Student: The target is a DUF6086 family protein from Actinoplanes, possibly just one domain of it: MTYVFFVDDAEGRTVWSPVSTAGALFTGMVKVVADVDDVPTGLTARADDLHAIDPERFEAFVRRGLSAYASTNHGKIRLALEGVLPTATVLLERCGRPLSPQHDEERTIMQRGQTLGMVW

The starting binder is a nanobody: QVQLQESGGGLVQPGGSLRLSCAASGFTFSIIDERWYRQAPGEEREFVAFIILPGGYINYADSVKGRFTISRDNGKNTLYLQMNSLKPEDTAVYFCVAKLAGGPYSWGQGTQVTVSS

Predicted starting complex, target first:
């Protein structure tokens, strides 16, 4: 069973088709991170295995996460963001919104995303 | 790889109907979305409709909403586009498109639809 993530626009291009466990883990971790900051994720479930990405809101979520990752001195917060940001930055890039890292920490985590082999 | 073959195009009067079919063969188990695009002479290809197979999510271009219906027969691996209330501006070559998980987009050769008196 495959989850599908697609850009929430008229053309609806698909950008990631992970196995169900990977998709469920990502969406769950994004929700946990978003609840801590009380911010929108930019992800909307259209079905259990189908998620729409609002590029503007998702970019805001990812940028806040990267800033928090670069500035946090809490190990558990850093580990939580490491579970989200590599994947999230790849998805944002595939939505047509690539980011430039502002710090070495951001560069490292974004580079890790590029090595994940995320299935389109 | 997946191979796509469209059929069902033709000449029809304004207000008429056509049903386009797209038979998929090859590695069809990996298809995750299917789409219709169209292209009129001298114009860029235009999105018409899609269905994303997980969840069965469907959307249409505004210009065809309410007139066109996309559907799929999973048993036959065949995508359909039911085209009602056809207008001269619907005249185009219609392309079936499929995306494989982890693979490329595959395009059919197209089928001509002409709406004319």
């Amino acid at each position: 069973m495959t989850y599908v993530f697609f850009v929430d626009d008229a053309e609806g291009r698909t950008v990631w088709s992970p196995v169900s466990t990977a998709g469920a883990l990502f969406t769950g971790m994004v929700k946990v991170v978003a609840d801590v900051d009380d911010v929108p994720t930019g992800l909307t479930a259209r079905a259990d295995d189908l998620h729409a990405i609002d590029p503007e809101r998702f970019e805001a979520f990812v940028r806040r996460g990267l800033s928090a990752y670069a500035s946090t001195n809490h190990g558990k917060i850093r580990l939580a963001l490491e579970g989200v940001l590599p994947t999230a930055t790849v998805l944002l890039e595939r939505c047509g919104r690539p980011l430039s890292p502002q710090h070495d920490e951001e560069r490292t985590i974004m580079q890790r995303g590029q090595t994940l082999g995320m299935v389109w | 790889q997946v191979q796509l073959q469209e059929s069902g195009g033709g000449l029809v009067q304004p207000g008429g109907s056509l049903r386009l079919s797209c038979a998929a063969s090859g590695f069809t188990f990996s298809i995750i979305d299917e789409r219709w695009y169209r292209q009129a002479p001298g114009e860029e290809r235009e999105f018409v409709a899609f269905i994303i197979l997980p969840g069965g999510y469907i959307n249409y271009a505004d210009s065809v909403k309410g007139r066109f219906t996309i559907s799929r027969d999973n048993g036959k691996n065949t995508l359909y586009l039911q085209m009602n209330s056809l207008k001269p501006e619907d005249t185009a070559v219609y392309f079936c498109v499929a995306k494989l998980a982890g693979g490329p987009y595959s395009w059919g050769q197209g089928t001509q639809v002409t709406v004319s008196s």

How does it sit?

Tutor: Every structure and change in binding here is computed, not measured. Numbering runs sequentially along each chain, with no antibody scheme.

The binder gathers around a target loop. Its R35 hydrogen-bonds to the backbone of target E11 and G12, Y37 to E11, D33 to T14, and N59 to the backbone of A10. Binder F47 rests against target A10 and E11, and F50 against E11 and G12. Binder I32, I52, P54 and Y57 together cover target strand residues V4, F6, R46 and L50. From CDR3, K99 lies against target W120 and bonds to its backbone.

Student: Rate P to E at position 54: helps, hurts, or neutral?

Tutor: It hurts badly, by prediction. This CDR2 proline touches target V4, and with glutamate no reliable binding pose emerges. A flexible, charged residue probably suits valine poorly and may loosen the loop. The starting design remains the running best.

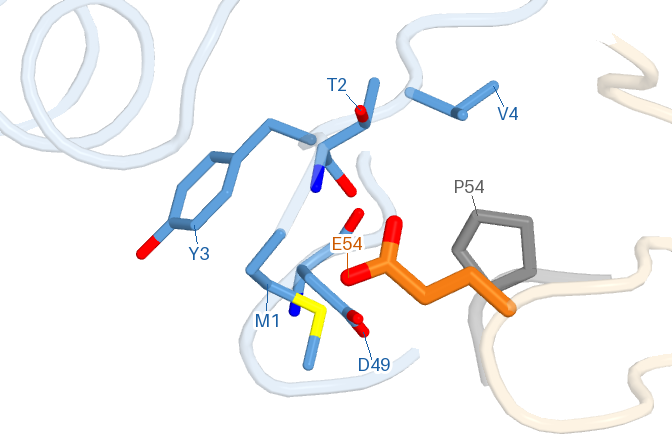
P to E at position 54, overlaid on the earlier pose near target V4 and D49, with the old side chain gray, the new one orange and target residues blue. Each close-up shows one of several predicted models, with close polar atoms joined by dashes; the text follows the consensus of the predictions, so the two can differ.

Student: Does F to Y at position 50 make this a weaker binder?

Tutor: Yes, it is predicted to be much weaker. F50, in CDR2, lies against target E11 and G12, but the tyrosine variant cannot be placed with confidence. The added hydroxyl may find neither room nor a partner.

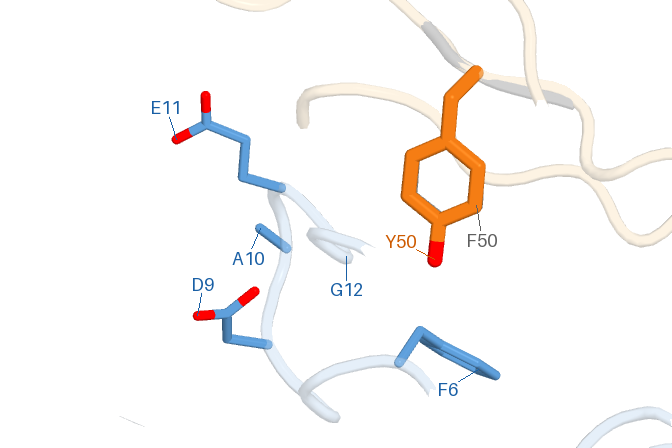
F to Y at position 50, overlaid on the earlier pose beside target E11 and G12.

Student: What happens to affinity with F to M at position 50?

Tutor: Predicted affinity holds about steady. Methionine keeps the contact with target G12 but not E11, and binder Y57 loses target R46. A sizeable nonpolar side chain seems sufficient, even without a ring. The running best keeps phenylalanine.

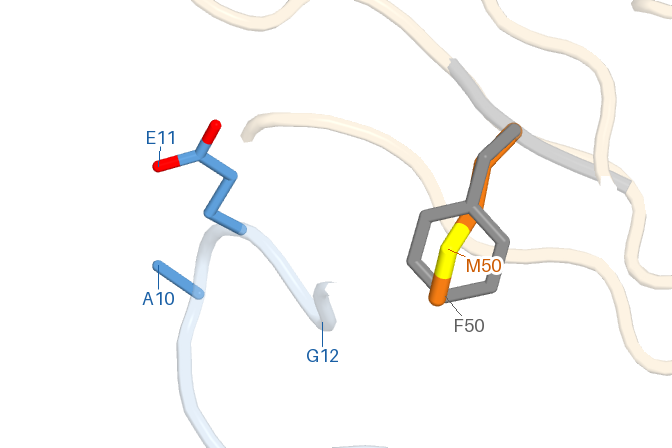
F to M at position 50, with target A10, E11 and G12.

Student: Would I regret ordering G to N at position 102?

Tutor: Not really; predicted binding is essentially unchanged. This CDR3 glycine only grazes target S17, V119 and W120. Asparagine settles against V119, and binder K99 gains a hydrogen bond to S17. The extra contacts bring no clear benefit, so glycine stays.

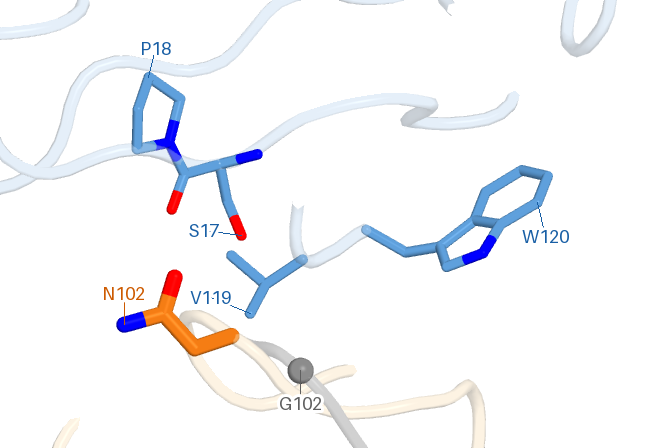
G to N at position 102, with target S17, V119 and W120.

Student: Is the effect of Y to F at position 105 positive, negative, or null?

Tutor: Strongly negative, as modelled. Y105, in CDR3, only brushes target T14, yet phenylalanine leaves no convincing pose. The hydroxyl is the sole difference, so it apparently matters more than that faint contact suggests.

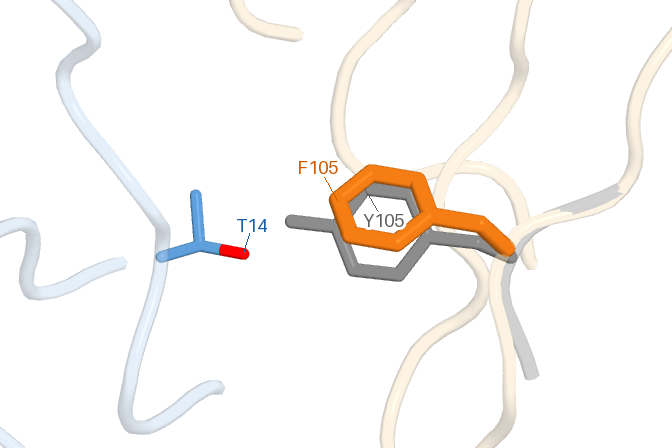
Y to F at position 105, overlaid on the earlier pose near target T14.

Student: Give a verdict on D to S at position 33: tighter, looser, or the same?

Tutor: Far looser is the prediction. D33, in CDR1, touches and hydrogen-bonds to target T14; with serine the binding arrangement becomes uncertain. Serine can form hydrogen bonds too, but may lack the necessary reach or charge.

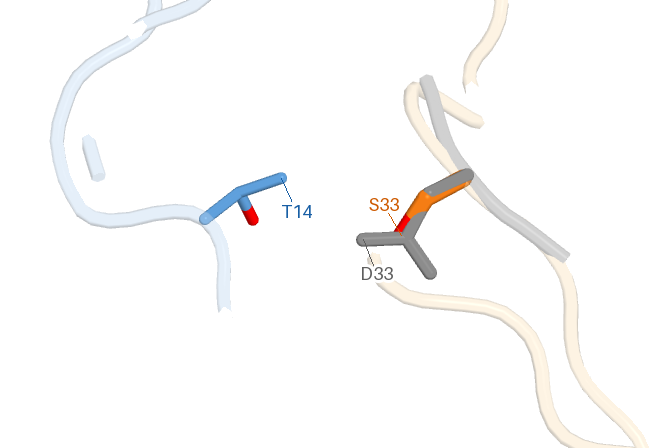
D to S at position 33, overlaid on the earlier pose beside target T14.

Student: How do you rate I to S at position 52?

Tutor: It is expected to hurt a great deal. I52, in CDR2, nestles against target V4, F6 and L50, and the serine variant has no dependable pose. A small polar residue probably leaves this hydrophobic patch poorly covered.

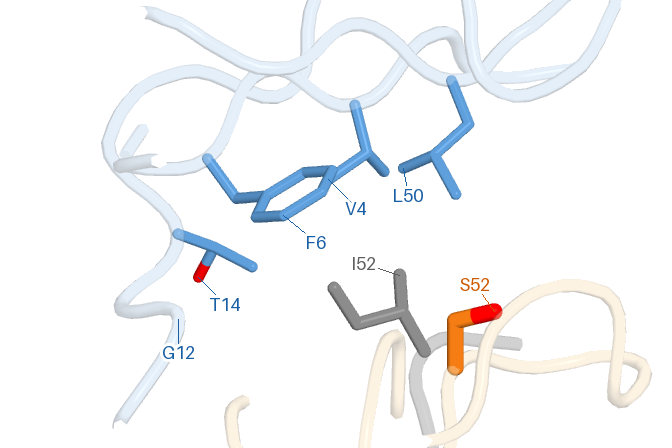
I to S at position 52, overlaid on the earlier pose near target V4, F6 and L50.

Student: I wonder whether R to S at position 35 weakens binding.

Tutor: Yes, greatly, in the prediction. R35, in CDR1, hydrogen-bonds to the backbone of target E11 and G12, and no credible complex appears with serine. Arginine offers hydrogen-bond donors on a long arm, which serine is probably too short to replace.

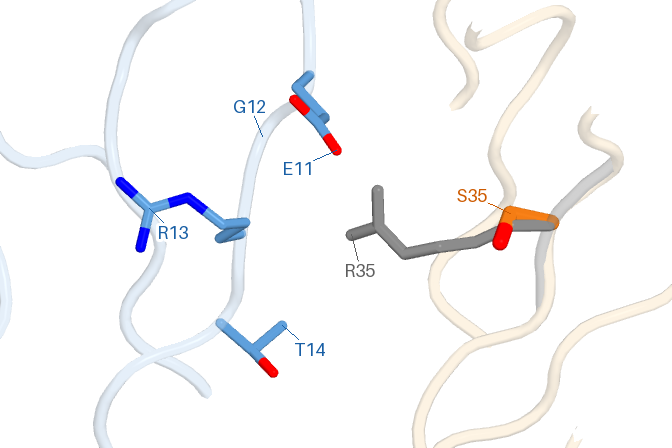
R to S at position 35, overlaid on the earlier pose beside target E11 and G12.

Student: Where does affinity go with A to S at position 101?

Tutor: Computed affinity stays about level. This CDR3 alanine skims target S17, and serine forms a hydrogen bond to it. That bond may merely replace one with water. The running best keeps alanine.

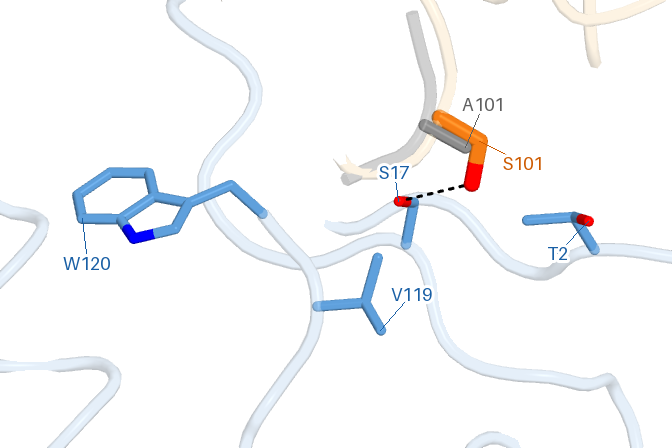
A to S at position 101, with target T2, S17 and W120.

Student: Is R to D at position 35 an order I'd regret?

Tutor: Probably; predicted binding gets much worse. Arginine's bonds to the backbone of target E11 and G12 give way to an uncertain pose. Like serine, aspartate is short, and it also cannot donate to backbone carbonyls and may repel E11.

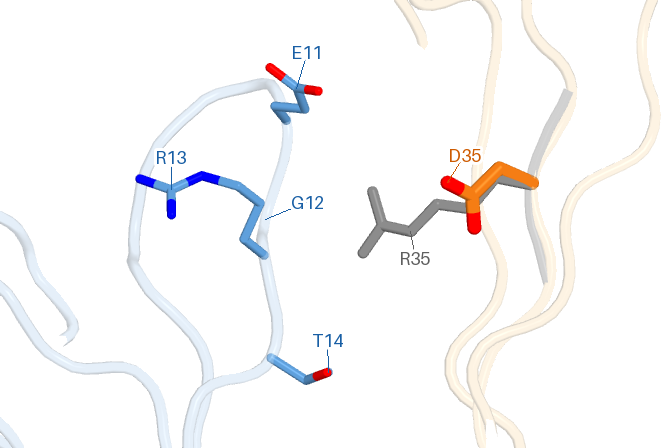
R to D at position 35, overlaid on the earlier pose beside target E11 and G12.

Student: Is L to E at position 100 positive, negative, or null for affinity?

Tutor: Positive, as computed. Neither residue at this CDR3 position makes lasting contact with the target, and binder N59 loses its bond to the backbone of target A10. The contacts don't explain the gain. This variant becomes the running best.

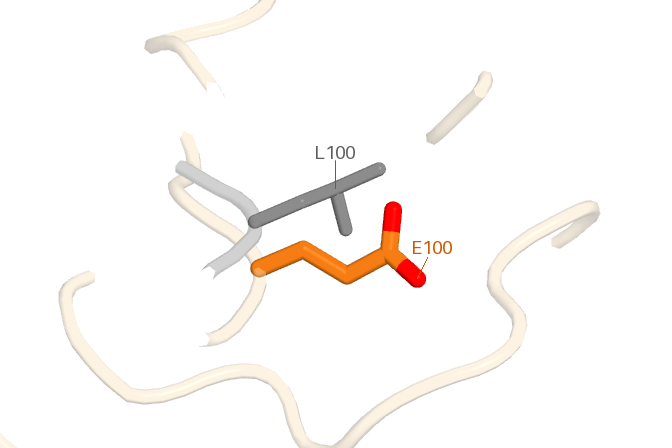
L to E at position 100, with no target residue close enough to draw.

Student: Your verdict on K to V at position 99?

Tutor: Much looser, by prediction. In the running best, K99 lies along target T14 and W120 and hydrogen-bonds to the W120 backbone. With valine the model finds no firm placement, plausibly because valine has neither lysine's length nor its amino group.

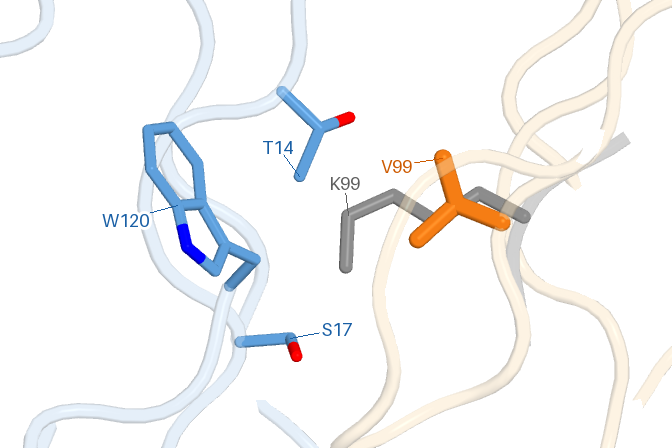
K to V at position 99, with target T14, S17 and W120.

Student: Does I to Y at position 32 help, hurt, or do neither?

Tutor: It is predicted to hurt severely. I32, in CDR1, meets target V4, whereas tyrosine yields no trustworthy pose. Its large ring and hydroxyl may crowd a spot suited to a compact aliphatic side chain.

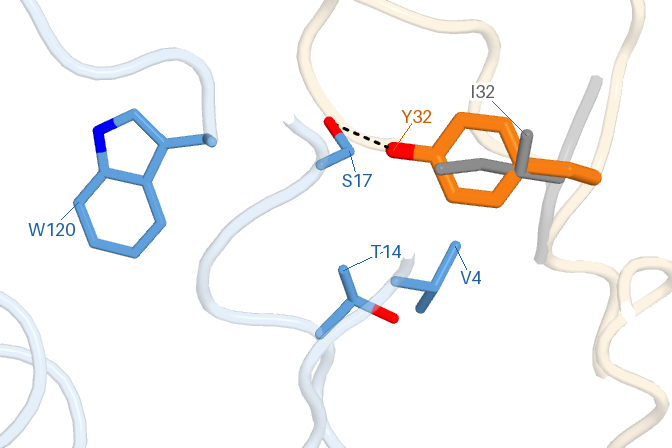
I to Y at position 32, with target V4, T14 and W120.

Student: Could you tell me whether D to A at position 33 makes a weaker binder?

Tutor: Yes, a far weaker one in the model. Alanine cannot reproduce aspartate's hydrogen bond to target T14, and the pose becomes unreliable. Together with serine, this suggests the carboxylate itself matters.

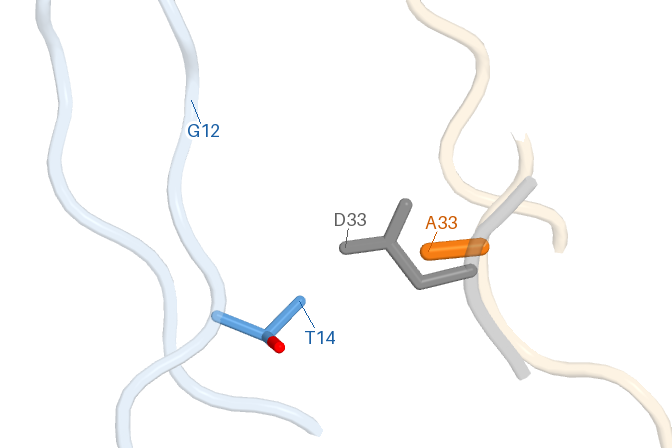
D to A at position 33, with target G12 and T14.

Student: What happens to affinity when G to Y at position 102 is introduced?

Tutor: Predicted affinity falls sharply. In the running best, this glycine's backbone hydrogen-bonds to target S17; the tyrosine variant has no well-defined pose. Asparagine was tolerated in the starting design, so the trouble is probably the ring's bulk rather than a strict need for glycine.

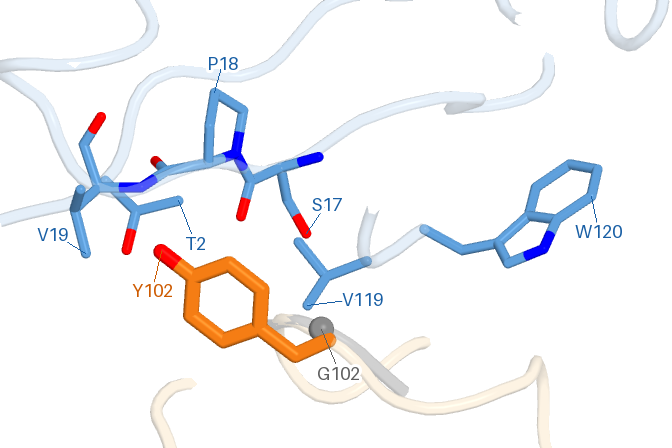
G to Y at position 102, overlaid on the earlier pose near target S17, V119 and W120.

Student: Binding-wise, would I regret Y to N at position 105?

Tutor: Probably; binding is expected to be far worse. Y105 now hydrogen-bonds to the backbone of target T14, and asparagine gives no convincing complex. Phenylalanine lacks the hydroxyl and asparagine the reach, so the site seems to need both.

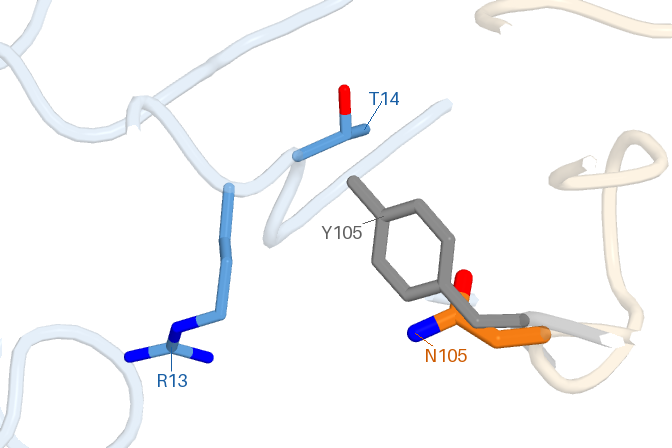
Y to N at position 105, overlaid on the earlier pose near target R13 and T14.

Student: Is F to D at position 50 positive, negative, or null?

Tutor: Very negative, in the prediction. Phenylalanine's contact with target E11 and G12 gives way to a doubtful pose. Aspartate removes nonpolar surface and may repel E11. With methionine tolerated and tyrosine not, this position appears to reject polar groups.

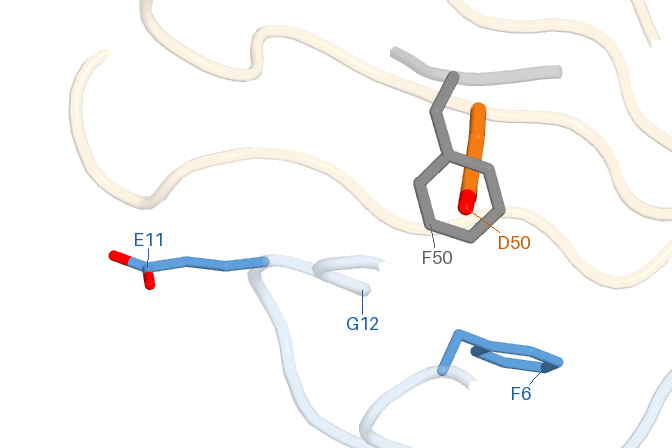
F to D at position 50, with target F6, E11 and G12.

Student: Tighter, looser, or the same for S to K at position 30?

Tutor: Tighter, as modelled. Neither residue at this CDR1 position touches the target consistently. Elsewhere, binder N59 regains its bond to the backbone of target A10 and K99 bonds to target S17, while binder I52 loses target V4 and Y57 loses target R46. These mixed shifts give no clear explanation. The mutation joins E100 in the running best.

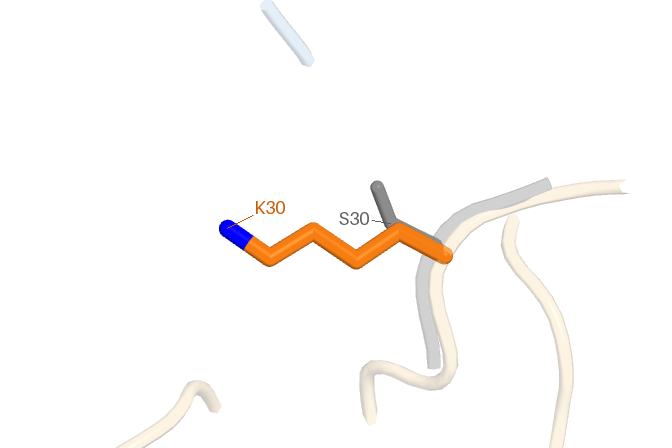
S to K at position 30, with no target residue close enough to draw.

Student: Rate I to M at position 52: helps, hurts, or neutral?

Tutor: It helps, by prediction. In the running best, isoleucine holds only target F6, while methionine reaches both F6 and L50. Binder Y57 recovers target R46, though K99 gives up its bond to target S17. A longer, flexible nonpolar chain probably fills the patch better, consistent with serine's poor result. This mutation is kept.

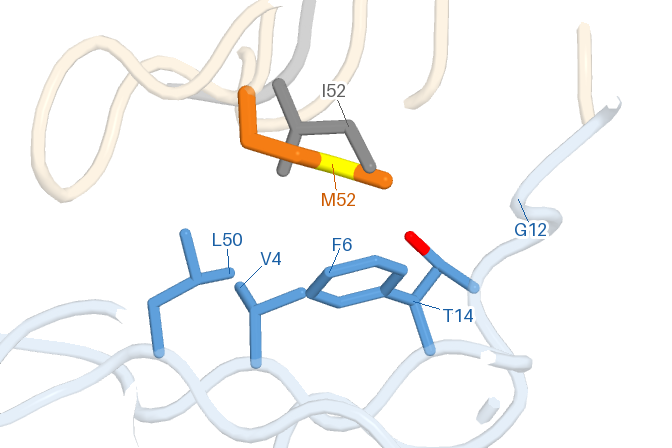
I to M at position 52, with target V4, F6 and L50.

Student: Which design is best overall?

Tutor: The one combining S to K at position 30, I to M at position 52 and L to E at position 100. It is predicted to bind far better than the start, although its modelled interface is only moderately confident.

Its sequence is: QVQLQESGGGLVQPGGSLRLSCAASGFTFKIIDERWYRQAPGEEREFVAFIMLPGGYINYADSVKGRFTISRDNGKNTLYLQMNSLKPEDTAVYFCVAKEAGGPYSWGQGTQVTVSS

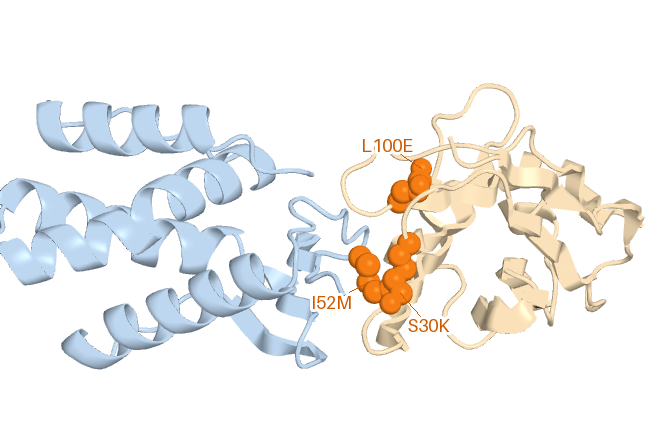
The final complex, with the target pale blue, the binder pale orange and the side chains changed at positions 30, 52 and 100 as orange spheres.

Student: So what does this target want from a binder?

Tutor: The predictions favor precise polar partners for its loop: binder R35 for the backbone of target E11 and G12, and binder D33 and Y105 for target T14. They also favor the long K99 reaching target W120. Binder Y37, F47, Y57 and N59 make contacts too, but no variant tests them.

Nonpolar side chains are favored alongside: binder M52 against target F6 and L50, binder I32 and P54 against target V4, and phenylalanine or methionine at 50 over target G12. Binder K30 and E100 improve predicted binding without steady contact, for unclear reasons, while extra contacts from 101 or 102 bring little.

The predictions argue against shortening the polar side chains at 33, 35, 99 and 105, removing the hydroxyl at 105, putting polar groups at 50, 52 or 54, and adding a bulky tyrosine at 32 or 102.